# Recognition of an OB-fold face by an antibody Fv

A single tryptophan, the only one in the target, lies on a strand of the face studied here, with a phenylalanine-bearing loop close by and lysines around it. The target was the single-stranded DNA binding protein Ssb-like OB-fold domain-containing protein from Candidatus Pacearchaeota, and the sequence may be one domain of it. The binder was an antibody Fv, with a heavy (VH) and a light (VL) variable domain. Every structure and every outcome below was computed by a prediction model; these are reasonable estimates, and nothing was measured.

Target sequence: MKVAELKAGEGKVDVVVTIKSKEEPRSMIKFGKELVLCNAVAEDDSGEIKLTLWNADATRVSKGDKVHITNGYVSEFQGERQLTAGKFGKIEVLEEAEE

Starting antibody: VH: QVQLVQSGAEVKKPGSSVKVSCKASGGSISDFGVGWVRQAPGQGLEWVGSVDLEIEITNYARKFQGRVTITADKSSNIAYMELTSLRFEDTAVYYCARDEYYYDSSTKKGYYLPMAVWGQGTTVTVSS VL: QSALTQPPSASGSPGQSVTISCTGTYNDDEELGDVSWYQQHAGKVPKLMIFEDSKRPSGVPDRFSGSKSGNTASLTVSGLQAEDEADYYCSSDSGGLGVYVFGGGTKLTVL

The predicted pose of the binder on its target:
Amino acid sequence: MKVAELKAGEGKVDVVVTIKSKEEPRSMIKFGKELVLCNAVAEDDSGEIKLTLWNADATRVSKGDKVHITNGYVSEFQGERQLTAGKFGKIEVLEEAEE
Amino acid sequence: QVQLVQSGAEVKKPGSSVKVSCKASGGSISDFGVGWVRQAPGQGLEWVGSVDLEIEITNYARKFQGRVTITADKSSNIAYMELTSLRFEDTAVYYCARDEYYYDSSTKKGYYLPMAVWGQGTTVTVSS
Amino acid sequence: QSALTQPPSASGSPGQSVTISCTGTYNDDEELGDVSWYQQHAGKVPKLMIFEDSKRPSGVPDRFSGSKSGNTASLTVSGLQAEDEADYYCSSDSGGLGVYVFGGGTKLTVL
């Protein structure tokens, strides 16, 4: 799958993307526990998409990493697509950024 | 106890739009996710979409993508669902429902309850 | 793709047990997600009876029980009472946070 093909409401997303940029993580109490949220921008040769990183992924995924997202989901907020691993998905680092 | 009170019944023509409101009392509309579910006459429940302002996520069922907008206003404690380009088959009762959190002291675990608190429903009738 | 199939009706006599099935229809080998069950009496709003496959919210009698095996969830109502006559809907999440699908519903009649 390519980033440009993704549409809001689409599940079972399987893409390989590079982390173009990453905002600072933020913490909150949600669902009775600490939740870490980090907004990033992911890209491939077809385009860019906002990527939401949760918990351990928010700290272990770095700018420049090449990652494989399996069983992801495309949601939105205020009209902008956002990709996430969702409840069933995984993010696997394929290639770490140099330096 | 959170209670959800929805706006009144609407009669609309095909091609028009409707915006249903859902006001929370006894708690915040935005503490947890707010979903919208519809039920056509004599039919089952159908999920329309949801919003969670705290984690900044909105989701819509694919059949409504492009025609529905779900928002919430934390300051007024009101969630909204707007459905455009109305068709006869959009005639239904539209419910808002909020997720809830429950801590069980006997198991010392917290539980997240999907769509645990429901509004009374808003009847939308699409008629010429 | 993600669809939930329920029998359109079920029935039993007072004191008996009835089980309502909820089967996921997927193209892949993916498991059915966490299942919830909702009860709706005629003219009333739905009420959450079961969440996370088998857990009961406070105030729901223990004669309502849920289970899940593979791609099928079940709601069992034991010791049937007249007030159990209602429509019952299963729901499951479908990959996204706060994304759900409902089954078609089962009308339970108490004879």
């Amino acid at each position: 799958m390519k980033v440009a093909e993704l549409k809001a409401g689409e599940g079972k997303v399987d893409v390989v993307v590079t982390i173009k940029s990453k905002e600072e993580p933020r913490s909150m109490i949600k669902f009775g526990k600490e939740l870490v949220l980090c907004n990033a921008v992911a890209e491939d040769d077809s385009g860019e998409i906002k990527l939401t990183l949760w918990n351990a992924d928010a700290t272990r995924v770095s700018k420049g990493d090449k990652v494989h997202i399996t069983n992801g989901y495309v949601s939105e907020f205020q009209g902008e697509r956002q990709l996430t691993a969702g409840k069933f998905g995984k993010i696997e680092v394929l290639e770490e950024a140099e330096e | 106890q959170v209670q959800l009170v929805q706006s009144g019944a609407e009669v609309k023509k095909p091609g028009s739009s409707v915006k249903v409101s859902c006001k929370a009392s006894g708690g915040s509309i935005s503490d947890f996710g707010v979903g919208w579910v519809r039920q056509a006459p004599g039919q089952g429940l159908e999920w329309v979409g949801s919003v969670d302002l705290e984690i900044e996520i909105t989701n819509y069922a694919r059949k409504f993508q492009g025609r529905v907008t779900i928002t919430a206003d934390k300051s007024s404690n009101i969630a909204y669902m707007e459905l455009t380009s109305l068709r006869f088959e959009d005639t239904a009762v539209y419910y808002c429902a909020r997720d809830e959190y429950y801590y069980d002291s006997s198991t010392k675990k917290g539980y997240y309850l999907p769509m645990a608190v429901w509004g009374q429903g808003t009847t939308v009738t699409v008629s010429s | 793709q993600s669809a939930l199939t329920q029998p359109p009706s079920a029935s039993g006599s007072p004191g008996q047990s009835v089980t309502i099935s909820c089967t996921g229809t997927y193209n892949d080998d993916e498991e059915l997600g966490d299942v919830s069950w909702y009860q709706q009496h005629a003219g009333k709003v739905p009420k959450l009876m079961i969440f996370e496959d088998s857990k009961r919210p406070s105030g729901v009698p223990d004669r309502f029980s849920g289970s899940k095996s593979g791609n099928t969830a079940s709601l069992t109502v034991s010791g049937l009472q007249a007030e159990d006559e209602a429509d019952y809907y299963c729901s499951s999440d479908s990959g996204g946070l706060g994304v759900y699908v409902f089954g078609g519903g089962t009308k339970l009649t108490v004879l």

Residues are numbered sequentially along each chain as shown. The tryptophan is target Trp54. In the starting model, VH Ile55 and Ile57 lay against it, while VH Asp52 and Glu54 formed salt bridges with target Lys30. On the VL side, Asp34 and Asp93 paired with target Lys87. Each design below was compared with the baseline, meaning the best design so far.

## CDR-H2 at Trp54 and CDR-L1 at Lys12

The first design carried VH Ile57Val + VL Tyr26Lys. Ile57, in CDR-H2, packed on target Trp54; Tyr26, in CDR-L1, made only marginal contact with target Lys12. The pair was predicted to make the antibody bind the target no differently, and the baseline was kept. Val57 retained only slight contacts with target Ser75, Glu76, Phe77 and Gln82, and Lys26 had no steady partner. Valine is smaller than isoleucine, which may explain the lost Trp54 packing.

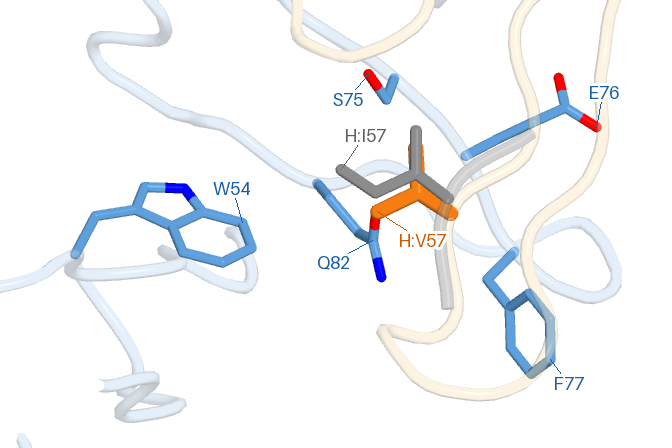
Close-up of VH Ile57Val, with the old side chain gray, the new one orange and target Trp54, Ser75, Glu76, Phe77 and Gln82 blue. Dashes in these pictures mark polar contacts in a single prediction; the discussion ignores those that don't recur across predictions.

## CDR-L3 along Tyr73 and Phe88

The next design carried VL Ser94Thr + Gly95Leu. Ser94 grazed target Tyr73 and Phe88, while Gly95 shared a backbone-to-backbone hydrogen bond with target Lys87. The pair appeared, in the prediction, to improve binding to the target, and it became the baseline. Leu95 now packed on Tyr73, as did neighboring VL Leu97, although the Gly95 hydrogen bond and the Asp93 salt bridge to Lys87 were absent. The added nonpolar surface against an aromatic ring probably helped, but the two substitutions were not separated.

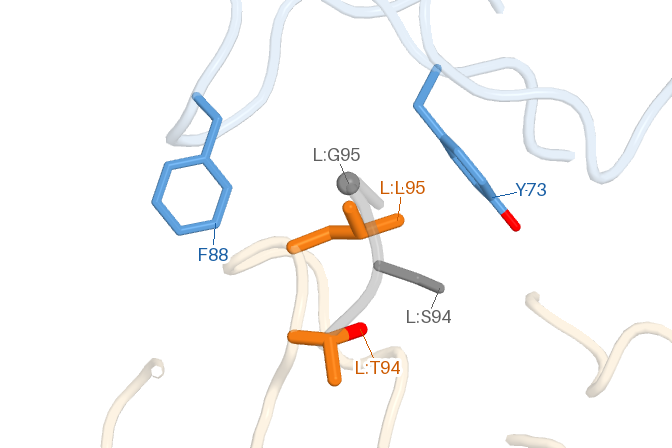
Close-up of VL Gly95Leu and Ser94Thr, with target Tyr73 and Phe88.

VL Leu95Phe then tested the same position alone, where Leu95 packed on target Tyr73. Edited this way, the antibody was predicted to bind just as strongly, so leucine stayed in the baseline. Phe95 kept the Tyr73 contact and added target Gly11. Both side chains are large and nonpolar, which may be why they were interchangeable.

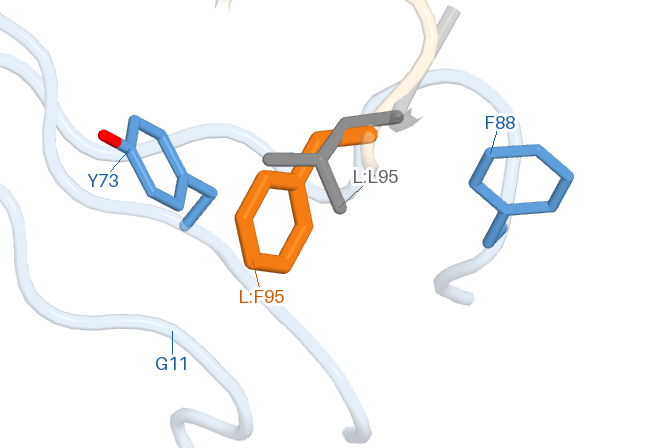
Close-up of VL Leu95Phe, with target Gly11, Tyr73 and Phe88.

VL Gly96Ala changed the adjacent residue, which touched target Lys87 and Phe88 only lightly. This single substitution was predicted to make the antibody bind the target better, and it was carried forward. Ala96 packed on target Tyr73, and VL Tyr26 and Glu31 gained contacts with target Lys12 and Phe88, while VL Leu97 let go of Tyr73. The methyl group gave glycine's position a small nonpolar surface, a plausible source of the gain.

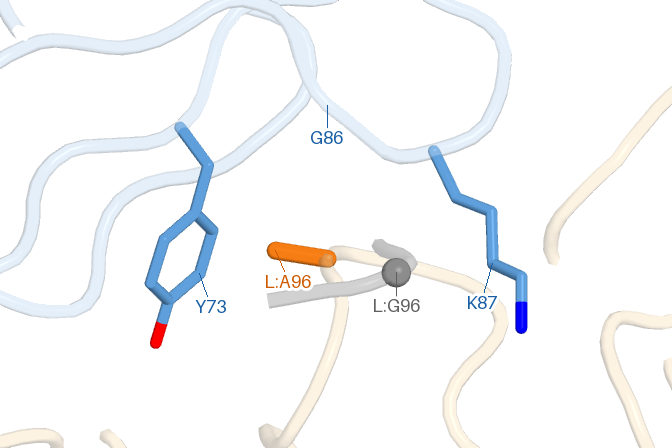
Close-up of VL Gly96Ala, the old binder laid onto the new pose, with target Tyr73, Gly86 and Lys87.

## CDR-H2 and CDR-H3 around Lys30

The next design carried VH Ile55Tyr + Tyr103Trp. Ile55 packed among target Met28, Lys30, Phe31, Leu37 and Trp54. Tyr103, in CDR-H3, packed on target Ile29, Gly32, Lys33 and Glu34 and hydrogen-bonded to Glu34. Together the substitutions appeared to impair predicted binding severely, and the baseline stood. Tyr55 still packed on Met28, Lys30 and Trp54, but Trp103 lost all steady contact. The bulkier indole may not have fitted tyrosine's place, though the pair leaves the blame undivided.

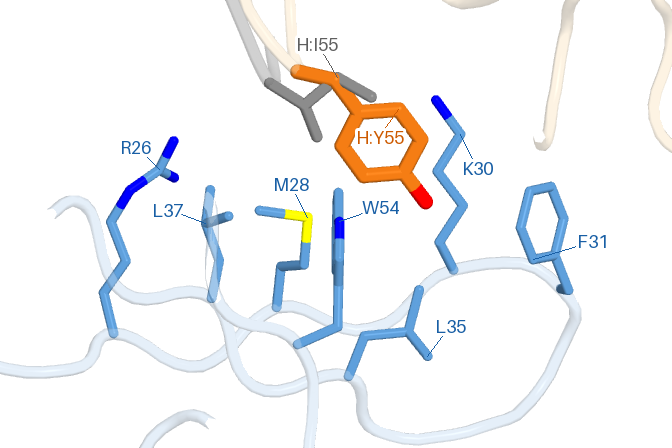
Close-up of VH Ile55Tyr, with target Arg26, Met28, Lys30, Phe31, Leu35, Leu37 and Trp54.

VH Tyr102Arg + VL Thr94Ser came next. Tyr102 only brushed target Gly32, whereas Thr94 packed on target Phe88. With both substitutions the antibody was predicted to bind less strongly, and neither was kept. Arg102 found no steady partner, and Ser94 made only a light contact with Phe88. Serine lacks threonine's methyl group, which fits the weaker packing, but the arginine may have contributed.

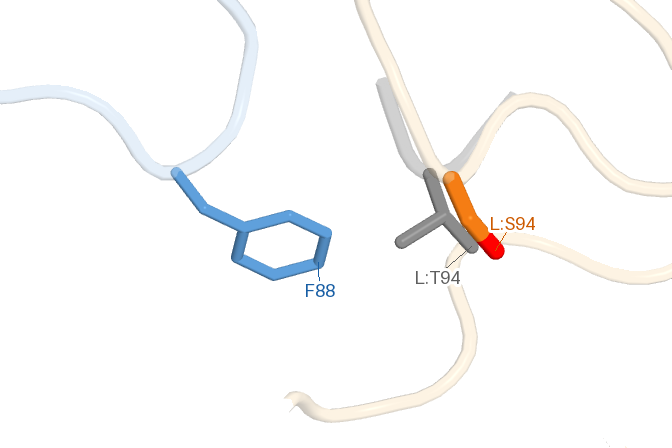
Close-up of VL Thr94Ser, with target Phe88.

VH Asp52Glu + VL Asp34Gly altered two acidic residues, Asp52 in a salt bridge with target Lys30 and Asp34 in one with target Lys87. The prediction was that the pair made the antibody bind the target far worse, so the baseline was unchanged. Glu52 kept its salt bridge and also packed on Lys30; Gly34, having no charged side chain, could only graze Lys87. That lost charge pairing is one possible cause, but the longer acid at 52 cannot be excluded.

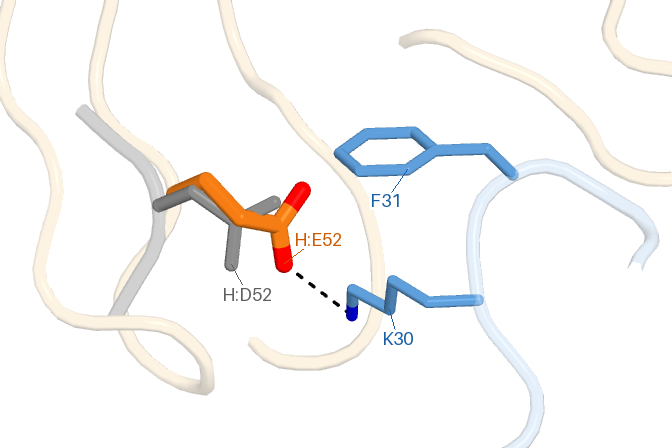
Close-up of VH Asp52Glu, with target Lys30 and Phe31.

VH Ile57Leu + VL Tyr26Phe returned to two earlier positions. In the current baseline Ile57 made only light contacts around target Trp54 and Ser75 to Phe77, while Tyr26 packed on target Lys12 and hydrogen-bonded to it through both backbone and side chain. The pair appeared to impair predicted binding to the target and was dropped. Leu57 remained a light contact, and Phe26 kept little of its hold on Lys12. Phenylalanine has no hydroxyl, which would account for the missing side-chain hydrogen bond; the share of each substitution is unknown.

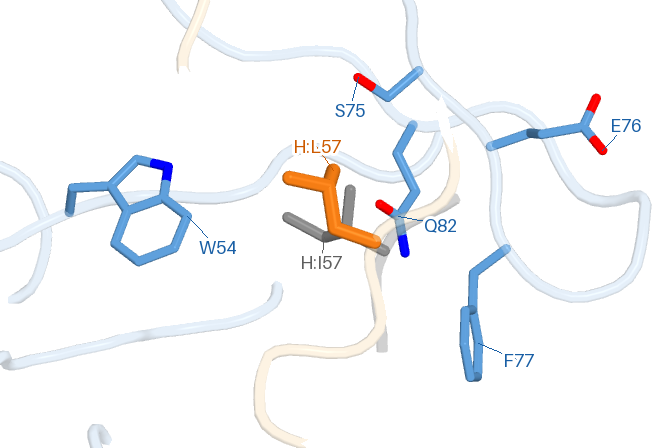
Close-up of VH Ile57Leu, with target Trp54, Ser75, Glu76, Phe77 and Gln82.

## CDR-L3 and CDR-H3 beside Phe31

VL Leu97Ile was a single substitution at a residue packed on target Phe31. Edited this way, the antibody was predicted to bind more strongly, and Ile97 entered the baseline. It packed on Phe31 just as leucine had, so the contacts do not explain the gain.

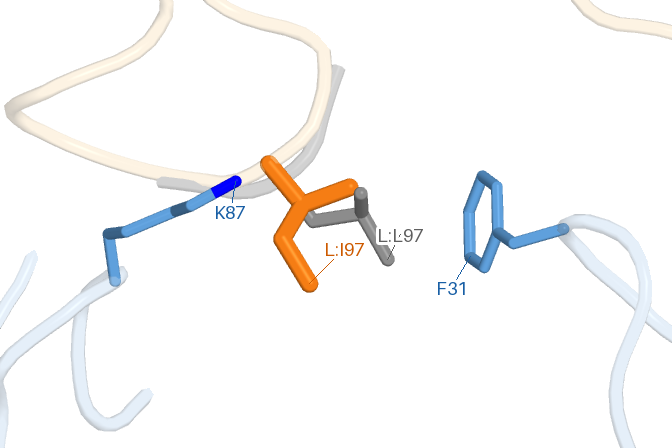
Close-up of VL Leu97Ile, with target Phe31 and Lys87.

VH Tyr103Trp + VL Val99Thr followed. Tyr103 again packed on target Ile29, Gly32, Lys33 and Glu34, with a hydrogen bond to Glu34; Val99 packed on target Tyr73. The pair was predicted to make the antibody bind the target far worse, and the baseline was retained. Thr99 still packed on Tyr73, but Trp103 had no steady contact. The larger ring system at 103 is the likelier fault, though it was not tested alone.

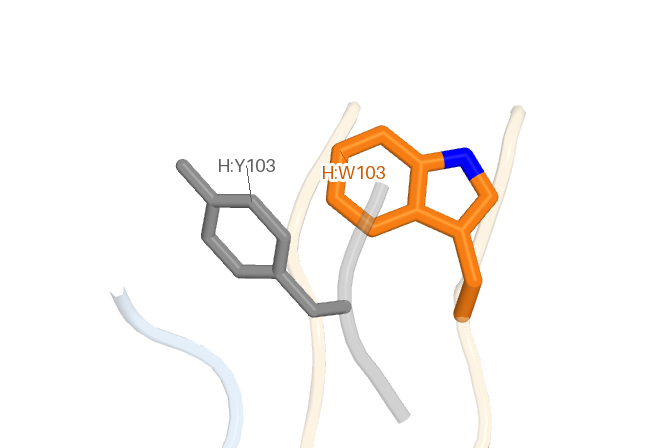
Close-up of VH Tyr103Trp, the old binder laid onto the new pose, with no target residue close enough to be drawn.

VL Asp93Glu + Ile97Val made two conservative changes. Asp93 packed on target Lys87 and formed a salt bridge with it, and Ile97 packed on target Phe31. The design appeared to have no effect on predicted binding, and the baseline kept its original residues. Glu93 preserved both Lys87 contacts, and Val97 packed on Phe31 and Trp54. Preserved charge at 93 and preserved nonpolar character at 97 plausibly account for the tie.

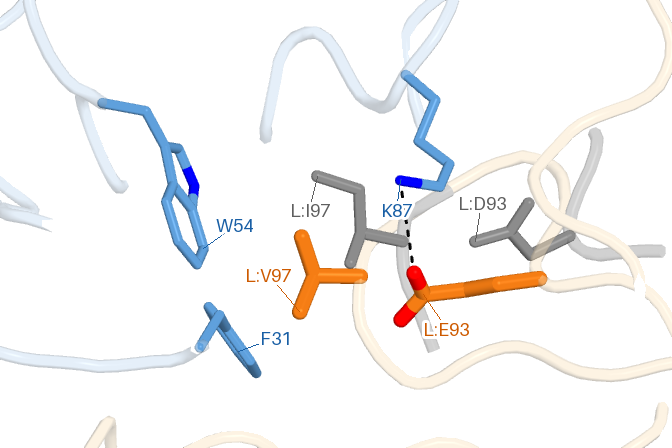
Close-up of VL Ile97Val and Asp93Glu, with target Phe31, Trp54 and Lys87.

VH Gly110Leu + VL Leu95Gly came next. Gly110, in CDR-H3, barely met target Gly32; Leu95 packed on target Tyr73 and shared a backbone-to-backbone hydrogen bond with Lys87. With this pair the antibody was predicted to bind less strongly, and the baseline held. Leu110 gained nothing substantial, while Gly95 kept the hydrogen bond but lost the Tyr73 packing. Removing that nonpolar side chain is a reasonable explanation, though Leu110 may have contributed.

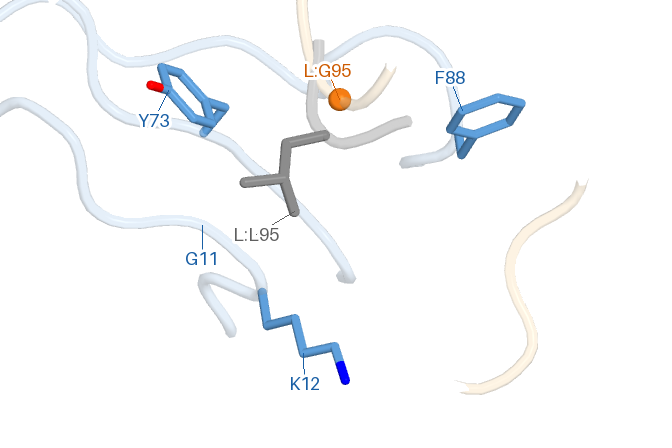
Close-up of VL Leu95Gly, with target Gly11, Lys12, Tyr73 and Phe88.

VH Asp31Asn changed a CDR-H1 residue whose backbone hydrogen-bonded to target Lys30. It was predicted to make the antibody bind the target no differently, so aspartate remained. Asn31 made the same backbone hydrogen bond, which does not depend directly on the side chain's charge.

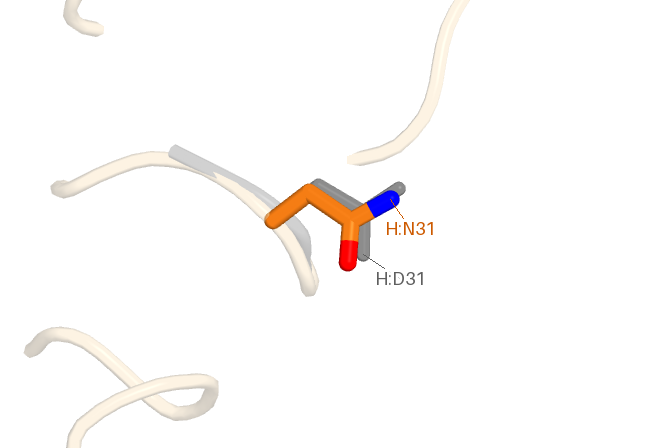
Close-up of VH Asp31Asn, with no target residue close enough to be drawn.

## CDR-H3 and CDR-L3 on either side of the Phe31 loop

VH Tyr101Glu + VL Gly98Tyr joined changes in both chains. Tyr101 packed on target Lys30, Phe31 and Gly32 and hydrogen-bonded to Lys30; Gly98 had no steady contact. The pair appeared to improve predicted binding to the target and became the baseline. Glu101 formed a salt bridge with Lys30, and its side chain hydrogen-bonded to the backbone of Phe31. Tyr98 packed on Phe31, while the VL Asp34 salt bridge to Lys87 disappeared. New charge pairing and aromatic contact could both have helped, in unknown proportion.

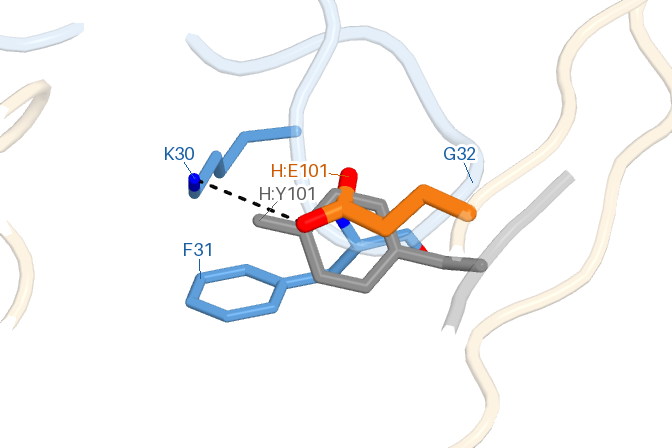
Close-up of VH Tyr101Glu, with target Lys30, Phe31 and Gly32.

VH Glu101Leu + Tyr102Asp then revisited CDR-H3. Glu101 held the Lys30 and Phe31 contacts just described, and Tyr102 only touched target Gly32. Edited at both positions, the antibody was predicted to bind just as strongly, and the baseline was not replaced. Leu101 cannot form a salt bridge and barely met Gly32; Asp102 had no steady contact. VL Glu30 and Asp34, however, formed salt bridges with target Lys12 and Lys87, which may have offset the loss.

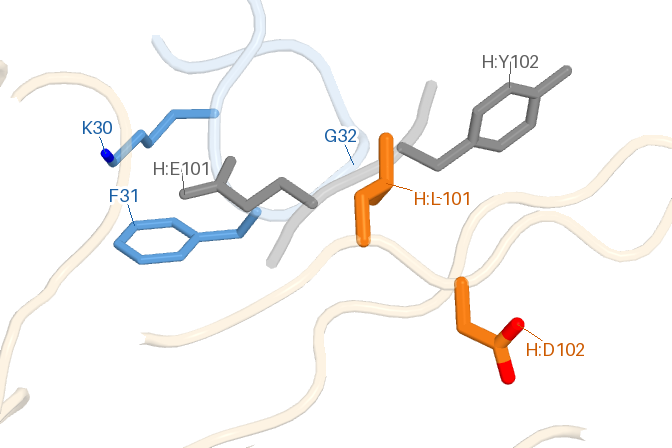
Close-up of VH Glu101Leu and Tyr102Asp, with target Lys30, Phe31 and Gly32.

VH Ile55Tyr + VL Asp93Trp paired a familiar CDR-H2 change with a new one in CDR-L3. Ile55 packed on target Lys30, Phe31, Leu37 and Trp54; Asp93 held target Lys87 by a salt bridge and a backbone hydrogen bond. The pair was predicted to make the antibody bind the target far worse, and it was rejected. Tyr55 gained a hydrogen bond to Trp54 but lost Leu37, and Trp93 only packed on Lys87. Tryptophan has no negative charge to offer that lysine, a likely part of the problem, but Tyr55 was changed at the same time.

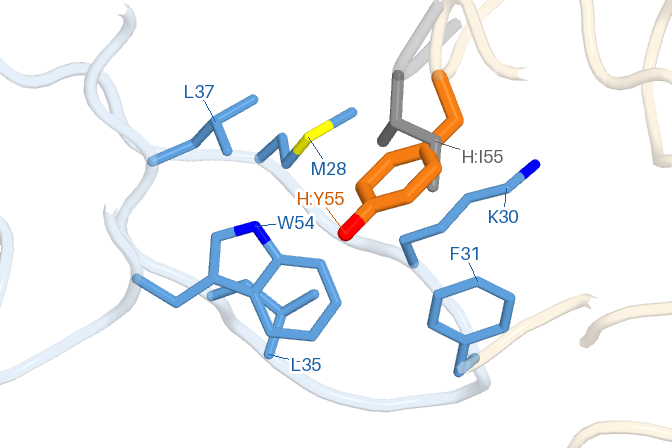
Close-up of VH Ile55Tyr, with target Met28, Lys30, Phe31, Leu35, Leu37 and Trp54.

## The best design and what the target wants

The best design was the starting antibody with VL Ser94Thr + Gly95Leu + Gly96Ala + Leu97Ile + Gly98Tyr and VH Tyr101Glu. It was predicted to bind far better than the start.

Best design: VH: QVQLVQSGAEVKKPGSSVKVSCKASGGSISDFGVGWVRQAPGQGLEWVGSVDLEIEITNYARKFQGRVTITADKSSNIAYMELTSLRFEDTAVYYCARDEEYYDSSTKKGYYLPMAVWGQGTTVTVSS VL: QSALTQPPSASGSPGQSVTISCTGTYNDDEELGDVSWYQQHAGKVPKLMIFEDSKRPSGVPDRFSGSKSGNTASLTVSGLQAEDEADYYCSSDTLAIYVYVFGGGTKLTVL

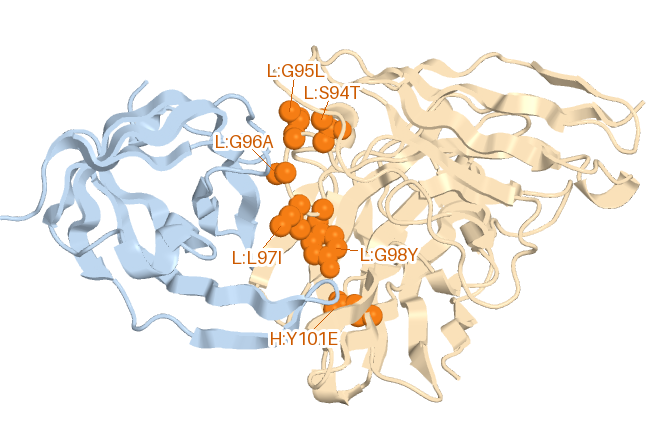
The whole final complex, with the target pale blue, the binder pale orange and the side chains that differ from the start shown as orange spheres.

The predictions favor a binder that meets this face with nonpolar side chains at its center and acidic ones at its lysines. In CDR-L3, position 95 wants a large nonpolar residue against Tyr73: leucine and phenylalanine tied, and both comparisons of leucine with glycine favored leucine, though each included another change. Alanine at 96 and isoleucine at 97 have the clearest support, each having been tested alone, and valine at 97 seemed tolerable. Tyrosine at 98 is promising beside Phe31, but its effect was never isolated.

In VH, Ile55 is best kept in the pocket formed by Lys30, Phe31, Leu37 and Trp54, and Tyr103 beside Glu34. Tyrosine at 55 and tryptophan at 103 each appeared in two strongly disfavored designs, always with a partner. Position 101 is more forgiving, since replacing its glutamate along with Tyr102 cost nothing in the prediction.

For charge, VH Asp52 and Glu54 suit Lys30, and an acidic residue at VL 93 suits Lys87, where glutamate seemed as good as aspartate. What to avoid, with the caution that paired changes demand, is stripping CDR-L3 back to glycine, putting a bulky aromatic residue in place of the acid at VL 93, or crowding VH 55 and 103 with larger rings.